Side-chain variants of a minibinder against a bacterial DUF3151 domain-containing protein

Target, the DUF3151 domain-containing protein: MEINDMLAPPPVELPADPAATLDPAAPATALAHPDSPLVWATRAERAIESASSDDEKLVAYAYARTGYHRSLDRLRANKWKGWGPVPWSHEPNQGVLRAIAALARAAQLIGETDEYDRCRQMLSDADPDSVGRLLDN

Starting minibinder: QEEANRKLLQVIRLFRKRFLYKAKLNGGKATMEDAMFHVDVLLDLKEFMKGHNANPEVQRLFRKVVREVKELQGPESLEEHEEDFELLLQ

Predicted starting complex, target first:
Amino acid sequence: MEINDMLAPPPVELPADPAATLDPAAPATALAHPDSPLVWATRAERAIESASSDDEKLVAYAYARTGYHRSLDRLRANKWKGWGPVPWSHEPNQGVLRAIAALARAAQLIGETDEYDRCRQMLSDADPDSVGRLLDN
Amino acid sequence: QEEANRKLLQVIRLFRKRFLYKAKLNGGKATMEDAMFHVDVLLDLKEFMKGHNANPEVQRLFRKVVREVKELQGPESLEEHEEDFELLLQ
Repeated sequence: MEINDMLAPPPVELPADPAATLDPAAPATALAHPDSPLVWATRAERAIESASSDDEKLVAYAYARTGYHRSLDRLRANKWKGWGPVPWSHEPNQGVLRAIAALARAAQLIGETDEYDRCRQMLSDADPDSVGRLLDN
Repeated sequence: QEEANRKLLQVIRLFRKRFLYKAKLNGGKATMEDAMFHVDVLLDLKEFMKGHNANPEVQRLFRKVVREVKELQGPESLEEHEEDFELLLQ
């Protein structure tokens, strides 16, 4: 890595998601690829859409938290240092952006306002258009 | 050489600014997740400084920033990264 890259990081271009060729909603897919941000983002999004009870909100939060952590693992393994663009236009990045957004939404469901704000800011720093795409739609 | 030292100061200052901003968003503390990234960046910076024979001004700023990062870690993160912080402060 060049010193100039730390001043202006190049856009992250993740390799294909481990579950890219599978049904991301299937439990077998999650069990085969628990490292996949796409799998956990998909499960979190569905759980958020259907959550009404406190237990259902907590399950949604658990899925979203898992996807967020797996996203950080993949970003770190691919030279992301905690900042710099993670563009939505690169399809393999979409699962990561969705996972970050899902944690913001799940945090909101359970009243964790500080976590919502942090995840929203992280999403904006990574790909500003994704805030409108995934949160303010 | 003089240009390398200038760029190293710029990078260290930028990192410090972003670190403090992220800590502010999290109530004045680094998250466990951010700690991993902060330590990785500092280790990379130390290698750049070594490869470019960083001058004493760069070295002093770097150590100051390392101490600031360390001070904002929770106990679990400090235990996990103990050897890293020892290397960084050598």

All structures and binding outcomes described here came from computational prediction, not from measurement.

Round 1. The starting design, which served as the first baseline, was changed from F to L at position 48, in helix 2, where the phenylalanine lay against target M1, E2, I3 and M6. Predicted binding was improved, and the variant became the baseline. The leucine still touched target E2, I3 and M6. Elsewhere, binder Q10, F15 and N26 gained contacts with target L7, M6 and R118, respectively, while binder V41 lost target M6. A smaller hydrophobic side chain may have let the interface settle differently.

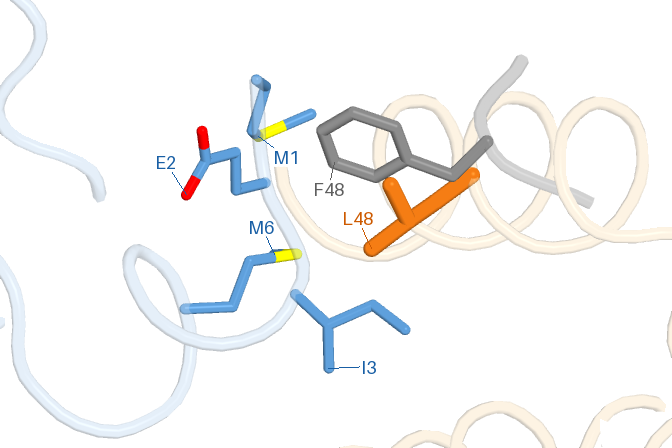
F to L at position 48, with the old side chain in gray, the new one in orange, and target M1, E2, I3 and M6 in blue. In every panel, a dashed line is a polar contact in that particular model; the description keeps to bonds found in a majority of the models.

Round 2. The change was F to Y at position 37, in helix 2, whose ring sat among target L72, R76, W80, K81 and G82. By the model, the variant was far less likely to bind, and the baseline was kept. No reliable bound arrangement emerged. Tyrosine adds only a hydroxyl, so this site may lack either the room or a hydrogen-bond partner for it.

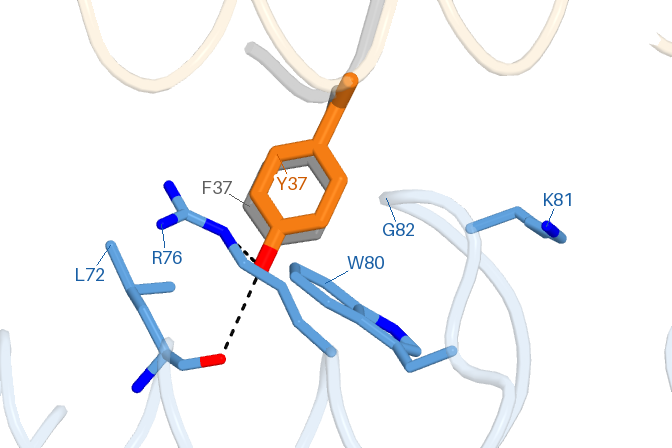
F to Y at position 37, with target L72, R76, W80, K81 and G82.

Round 3. D to E at position 40 lengthened a helix 2 side chain that formed a salt bridge with target R76. Predicted binding was reduced, and the change was dropped. The glutamate touched that arginine without the salt bridge, and binder F15 lost contact with target M6 and W83. The extra methylene probably carried the carboxylate out of pairing position.

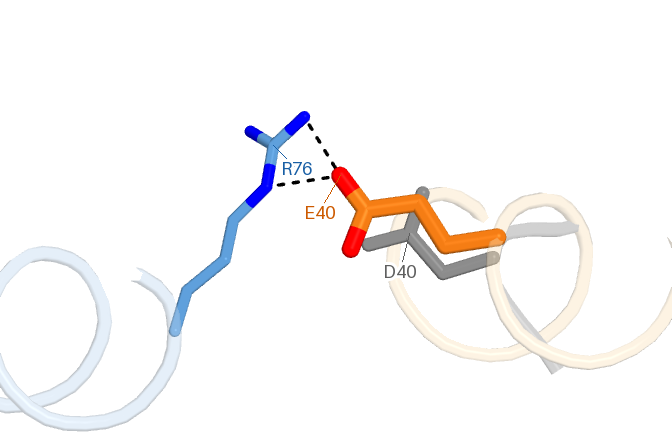
D to E at position 40, beside target R76.

Round 4. The same aspartate, paired with target R76, was changed from D to P at position 40. This variant was expected to be a weaker binder and was not retained. The proline only grazed the arginine. Binder M36 gained a backbone hydrogen bond to target R76 and contact with target L72, and contacts along helix 1 shifted. As with glutamate, the missing salt bridge was a likely cause, and proline may also have strained the helix.

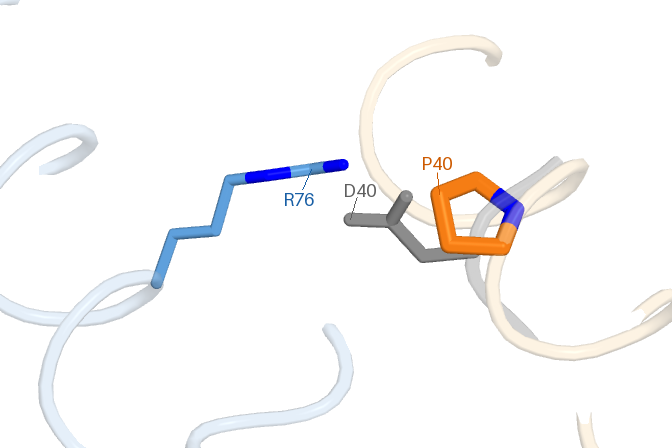
D to P at position 40, beside target R76.

Round 5. F to S at position 37 put a small polar group in place of the ring that contacted target L72, R76, W80, K81 and G82. Predicted binding fell sharply, leaving the baseline as it was. The model could not place the binder with confidence. Serine presumably left unfilled most of the space that the ring had occupied.

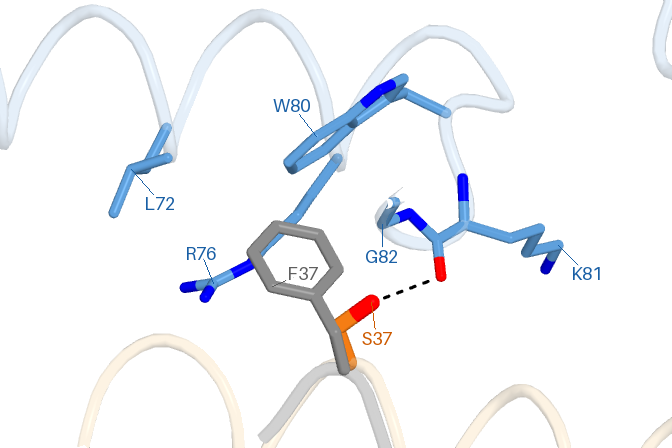
F to S at position 37, with target L72, R76, W80, K81 and G82.

Round 6. N to S at position 55 altered a binder loop residue that had no consistent contact with the target. The variant was expected to be a stronger binder and was adopted as the baseline. The serine made no lasting target contact either, and binder F15 lost its contacts with target M6 and W83. The contacts did not explain the gain.

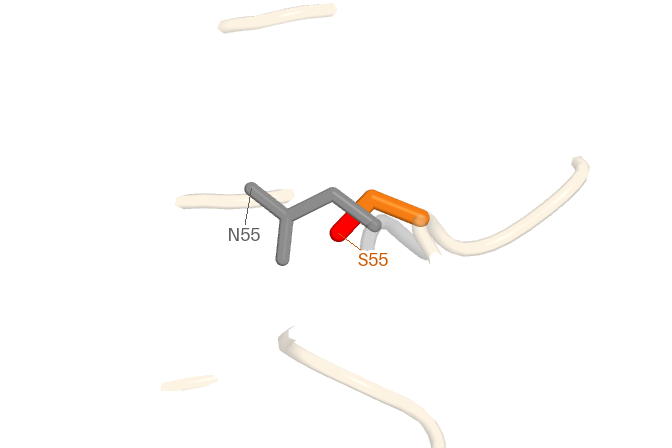
N to S at position 55, with no target residue near enough to be drawn.

Round 7. The change was E to Q at position 33, in helix 2. The glutamate formed a salt bridge with target R65, hydrogen-bonded to target H69, and rested against that histidine and target L72. Predicted binding was greatly reduced, so the glutamate stayed. Glutamine preserved these contacts apart from the salt bridge, and binder F37 lost its contact with target L72. Either loss might have contributed, but this variant did not establish a cause.

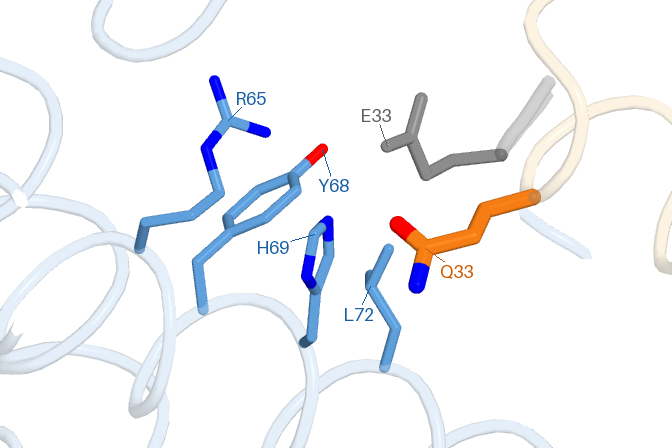
E to Q at position 33, with target R65, Y68, H69 and L72.

Round 8. F to Q at position 37 introduced a flexible amide where the ring met target L72, R76, W80, K81 and G82. The model rated the variant much less likely to bind, and it was set aside. As with tyrosine and serine, no dependable complex was obtained. Together, these results suggested a site that needed both the shape and the nonpolar character of phenylalanine.

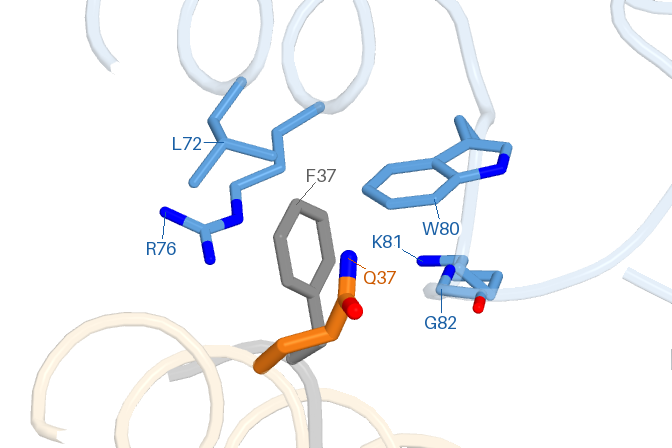
F to Q at position 37, with target L72, R76, W80, K81 and G82.

Round 9. D to E at position 44 extended a helix 2 residue that formed a salt bridge with target K81. Predicted binding was essentially unchanged, and the baseline kept its aspartate. The glutamate maintained the salt bridge and also reached target M1. The flexible lysine could apparently accommodate a longer acidic partner.

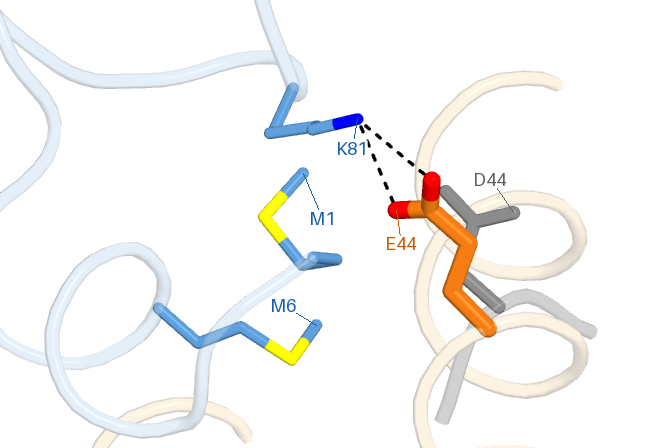
D to E at position 44, with target M1, M6 and K81.

Round 10. In helix 1, V to L at position 11 enlarged a side chain nestled against target M6 and L7. The result was expected to be a far weaker binder and was discarded. Its placement on the target was uncertain. Since both residues are hydrophobic, the likelier problem was size or shape, with leucine crowding a closely fitted patch.

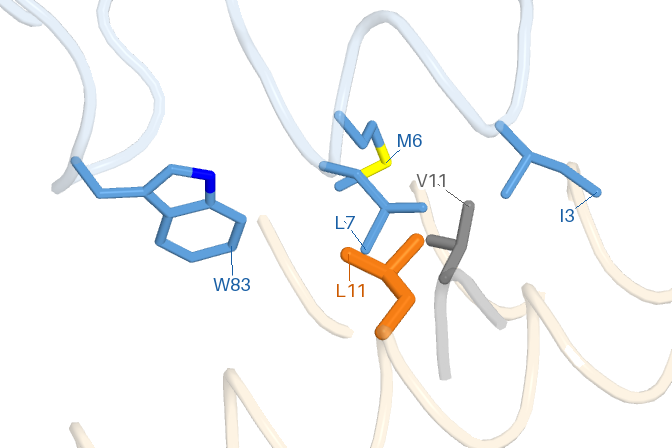
V to L at position 11, with target I3, M6, L7 and W83.

Round 11. E to V at position 33 removed the acid that paired with target R65 and contacted target H69 and L72. By the model, the variant was about as likely to bind as the baseline, which stayed in place. Valine touched only target L72. The salt bridge therefore appeared dispensable, and its loss alone could not account for the glutamine result. Nonpolar contact with the leucine may have compensated here.

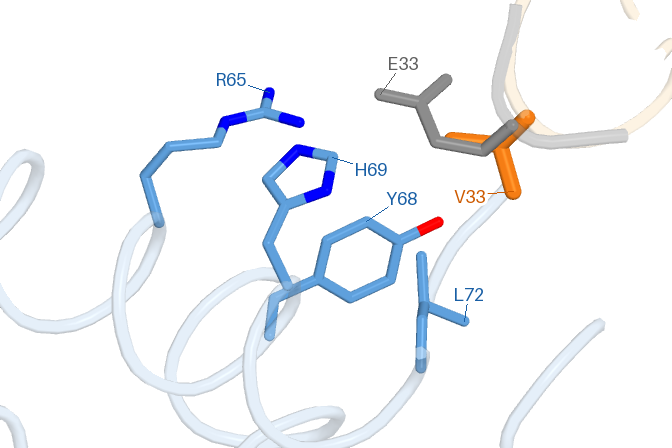
E to V at position 33, with target R65, Y68, H69 and L72.

Round 12. N to Y at position 26 replaced a binder loop residue that lay against target R118 and hydrogen-bonded to it. Predicted binding dropped steeply, and the change was not carried forward. The tyrosine still touched the arginine and hydrogen-bonded to its backbone, while binder K7 and F15 gained contacts with target L7 and W83, respectively. These contacts did not account for the drop, though a bulky ring may have suited the loop poorly.

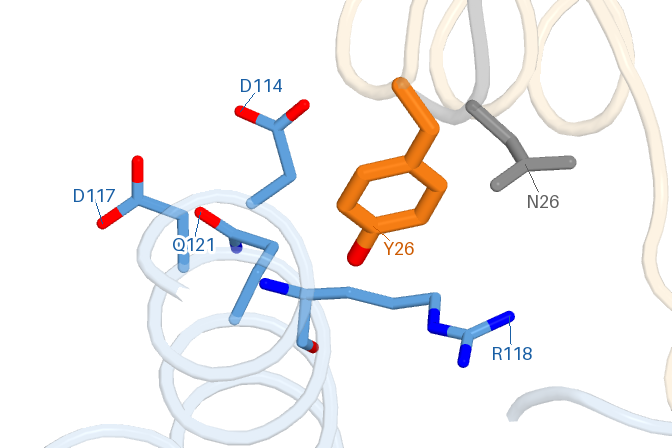
N to Y at position 26, with target D114, D117, R118 and Q121.

Round 13. The change was V to M at position 41, in helix 2, where the valine touched target K81. Predicted binding stayed about level, and the valine was kept. Methionine held that contact and extended to target M6 and W83. There seemed to be room for a longer side chain, although filling it brought no evident benefit.

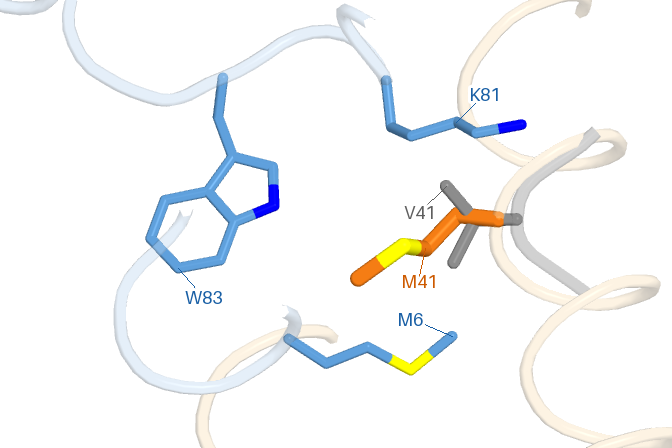
V to M at position 41, with target M6, K81 and W83.

Round 14. Y to K at position 21 replaced a helix 1 residue that leaned on target Q121 and hydrogen-bonded to it. The model found the variant more likely to bind, and it became the baseline. Lysine touched the glutamine without the hydrogen bond, and binder K7 gained contact with target L7. A positive charge may have suited the surface near target D125, although no salt bridge was seen there.

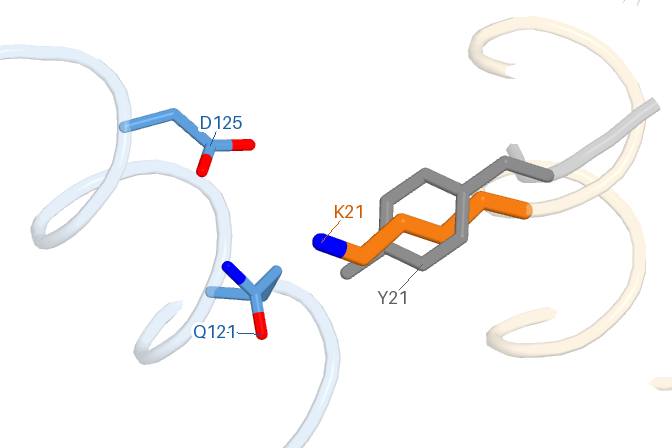
Y to K at position 21, with target Q121 and D125.

Round 15. M to G at position 36 removed a helix 2 side chain that lay against target R76. A much weaker binder was predicted, so the methionine remained. Glycine offered only a backbone hydrogen bond to the arginine. Lost side-chain packing and the low helix propensity of glycine were both plausible causes.

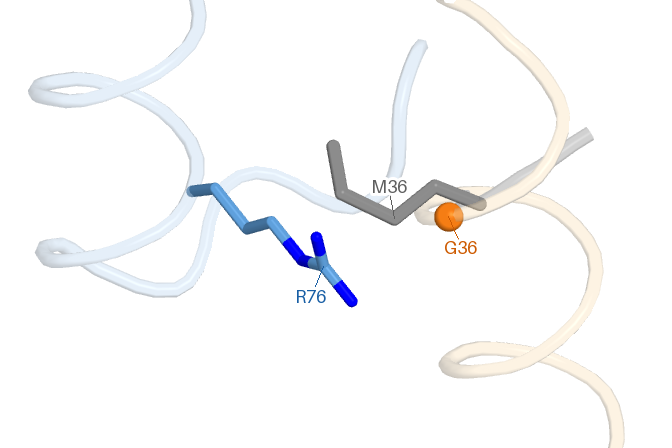
M to G at position 36, beside target R76.

Round 16. The change was N to F at position 26, where the loop asparagine made only glancing contact with target R118 in this baseline. Predicted binding was strongly reduced, and the baseline stood. The phenylalanine rested against the arginine, as tyrosine had. Their similar outcomes pointed to aromatic bulk, or to loss of a loop shape supported by asparagine, more than to the tyrosine hydroxyl.

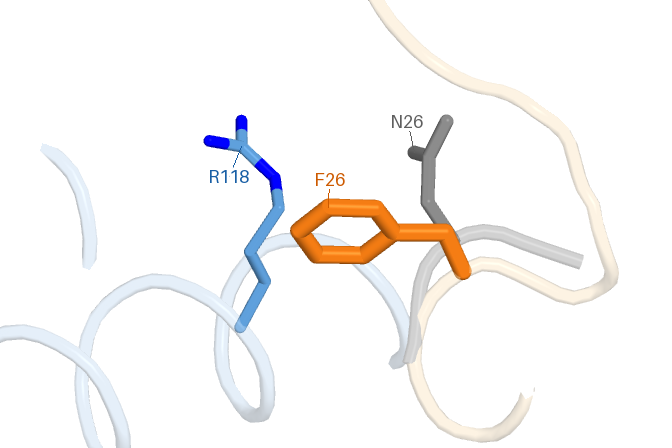
N to F at position 26, beside target R118.

Round 17. D to S at position 44 removed the carboxylate from a residue that paired with target K81 and touched target M1. The variant was far less likely to bind, by the model, and was not kept. It yielded no trustworthy bound structure. Because glutamate had been tolerated here, the negative charge was probably what mattered.

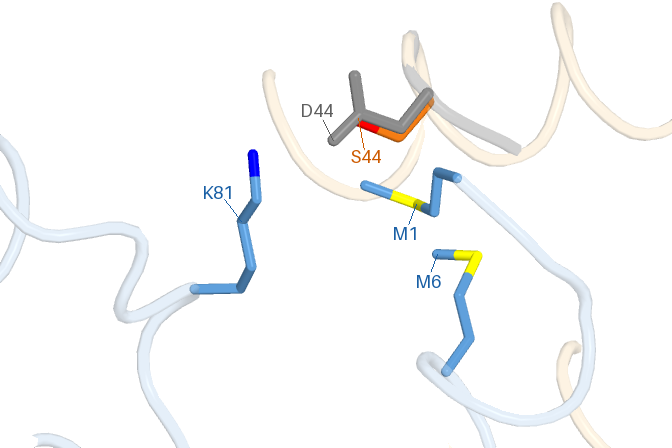
D to S at position 44, overlaid on the baseline's pose, with target M1, M6 and K81.

The best design overall was the baseline from round 14, which combined F to L at position 48, N to S at position 55 and Y to K at position 21. It was expected to be a far stronger binder than the starting design, and its interface was modelled with confidence.

Final minibinder: QEEANRKLLQVIRLFRKRFLKKAKLNGGKATMEDAMFHVDVLLDLKELMKGHNASPEVQRLFRKVVREVKELQGPESLEEHEEDFELLLQ

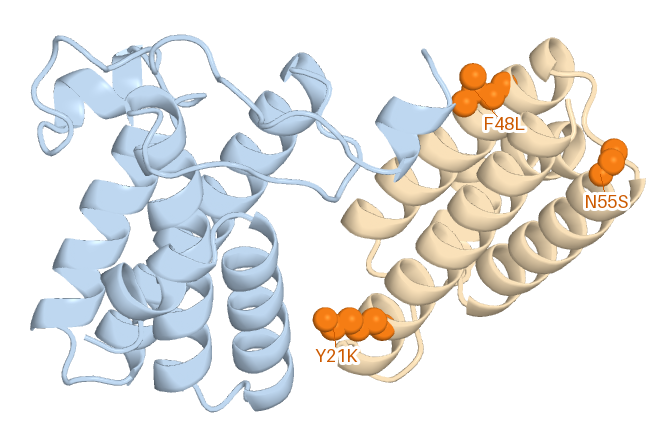
The whole final complex, with the target in pale blue, the binder in pale orange and the side chains that differ from the start as orange spheres.

The predictions favored an interface built around binder F37, set among target L72, R76, W80, K81 and G82. Nearby in helix 2, they favored methionine at position 36 and aspartate at position 40 against target R76, and an acid of either length at position 44 for target K81. Against the target's N-terminal segment, including I3, M6 and L7, they preferred hydrophobic residues of modest size: valine at binder position 11 and leucine at 48. Lysine was preferred to tyrosine at binder position 21, and serine to asparagine at 55, the latter for no evident reason. Binder position 41 accepted valine or methionine, and position 33 glutamate or valine.

The binder changes to avoid, by the same predictions, were tyrosine, serine or glutamine at position 37, glutamate or proline at 40, serine at 44, glycine at 36, glutamine at 33, leucine at 11, and an aromatic ring in place of the loop asparagine at 26.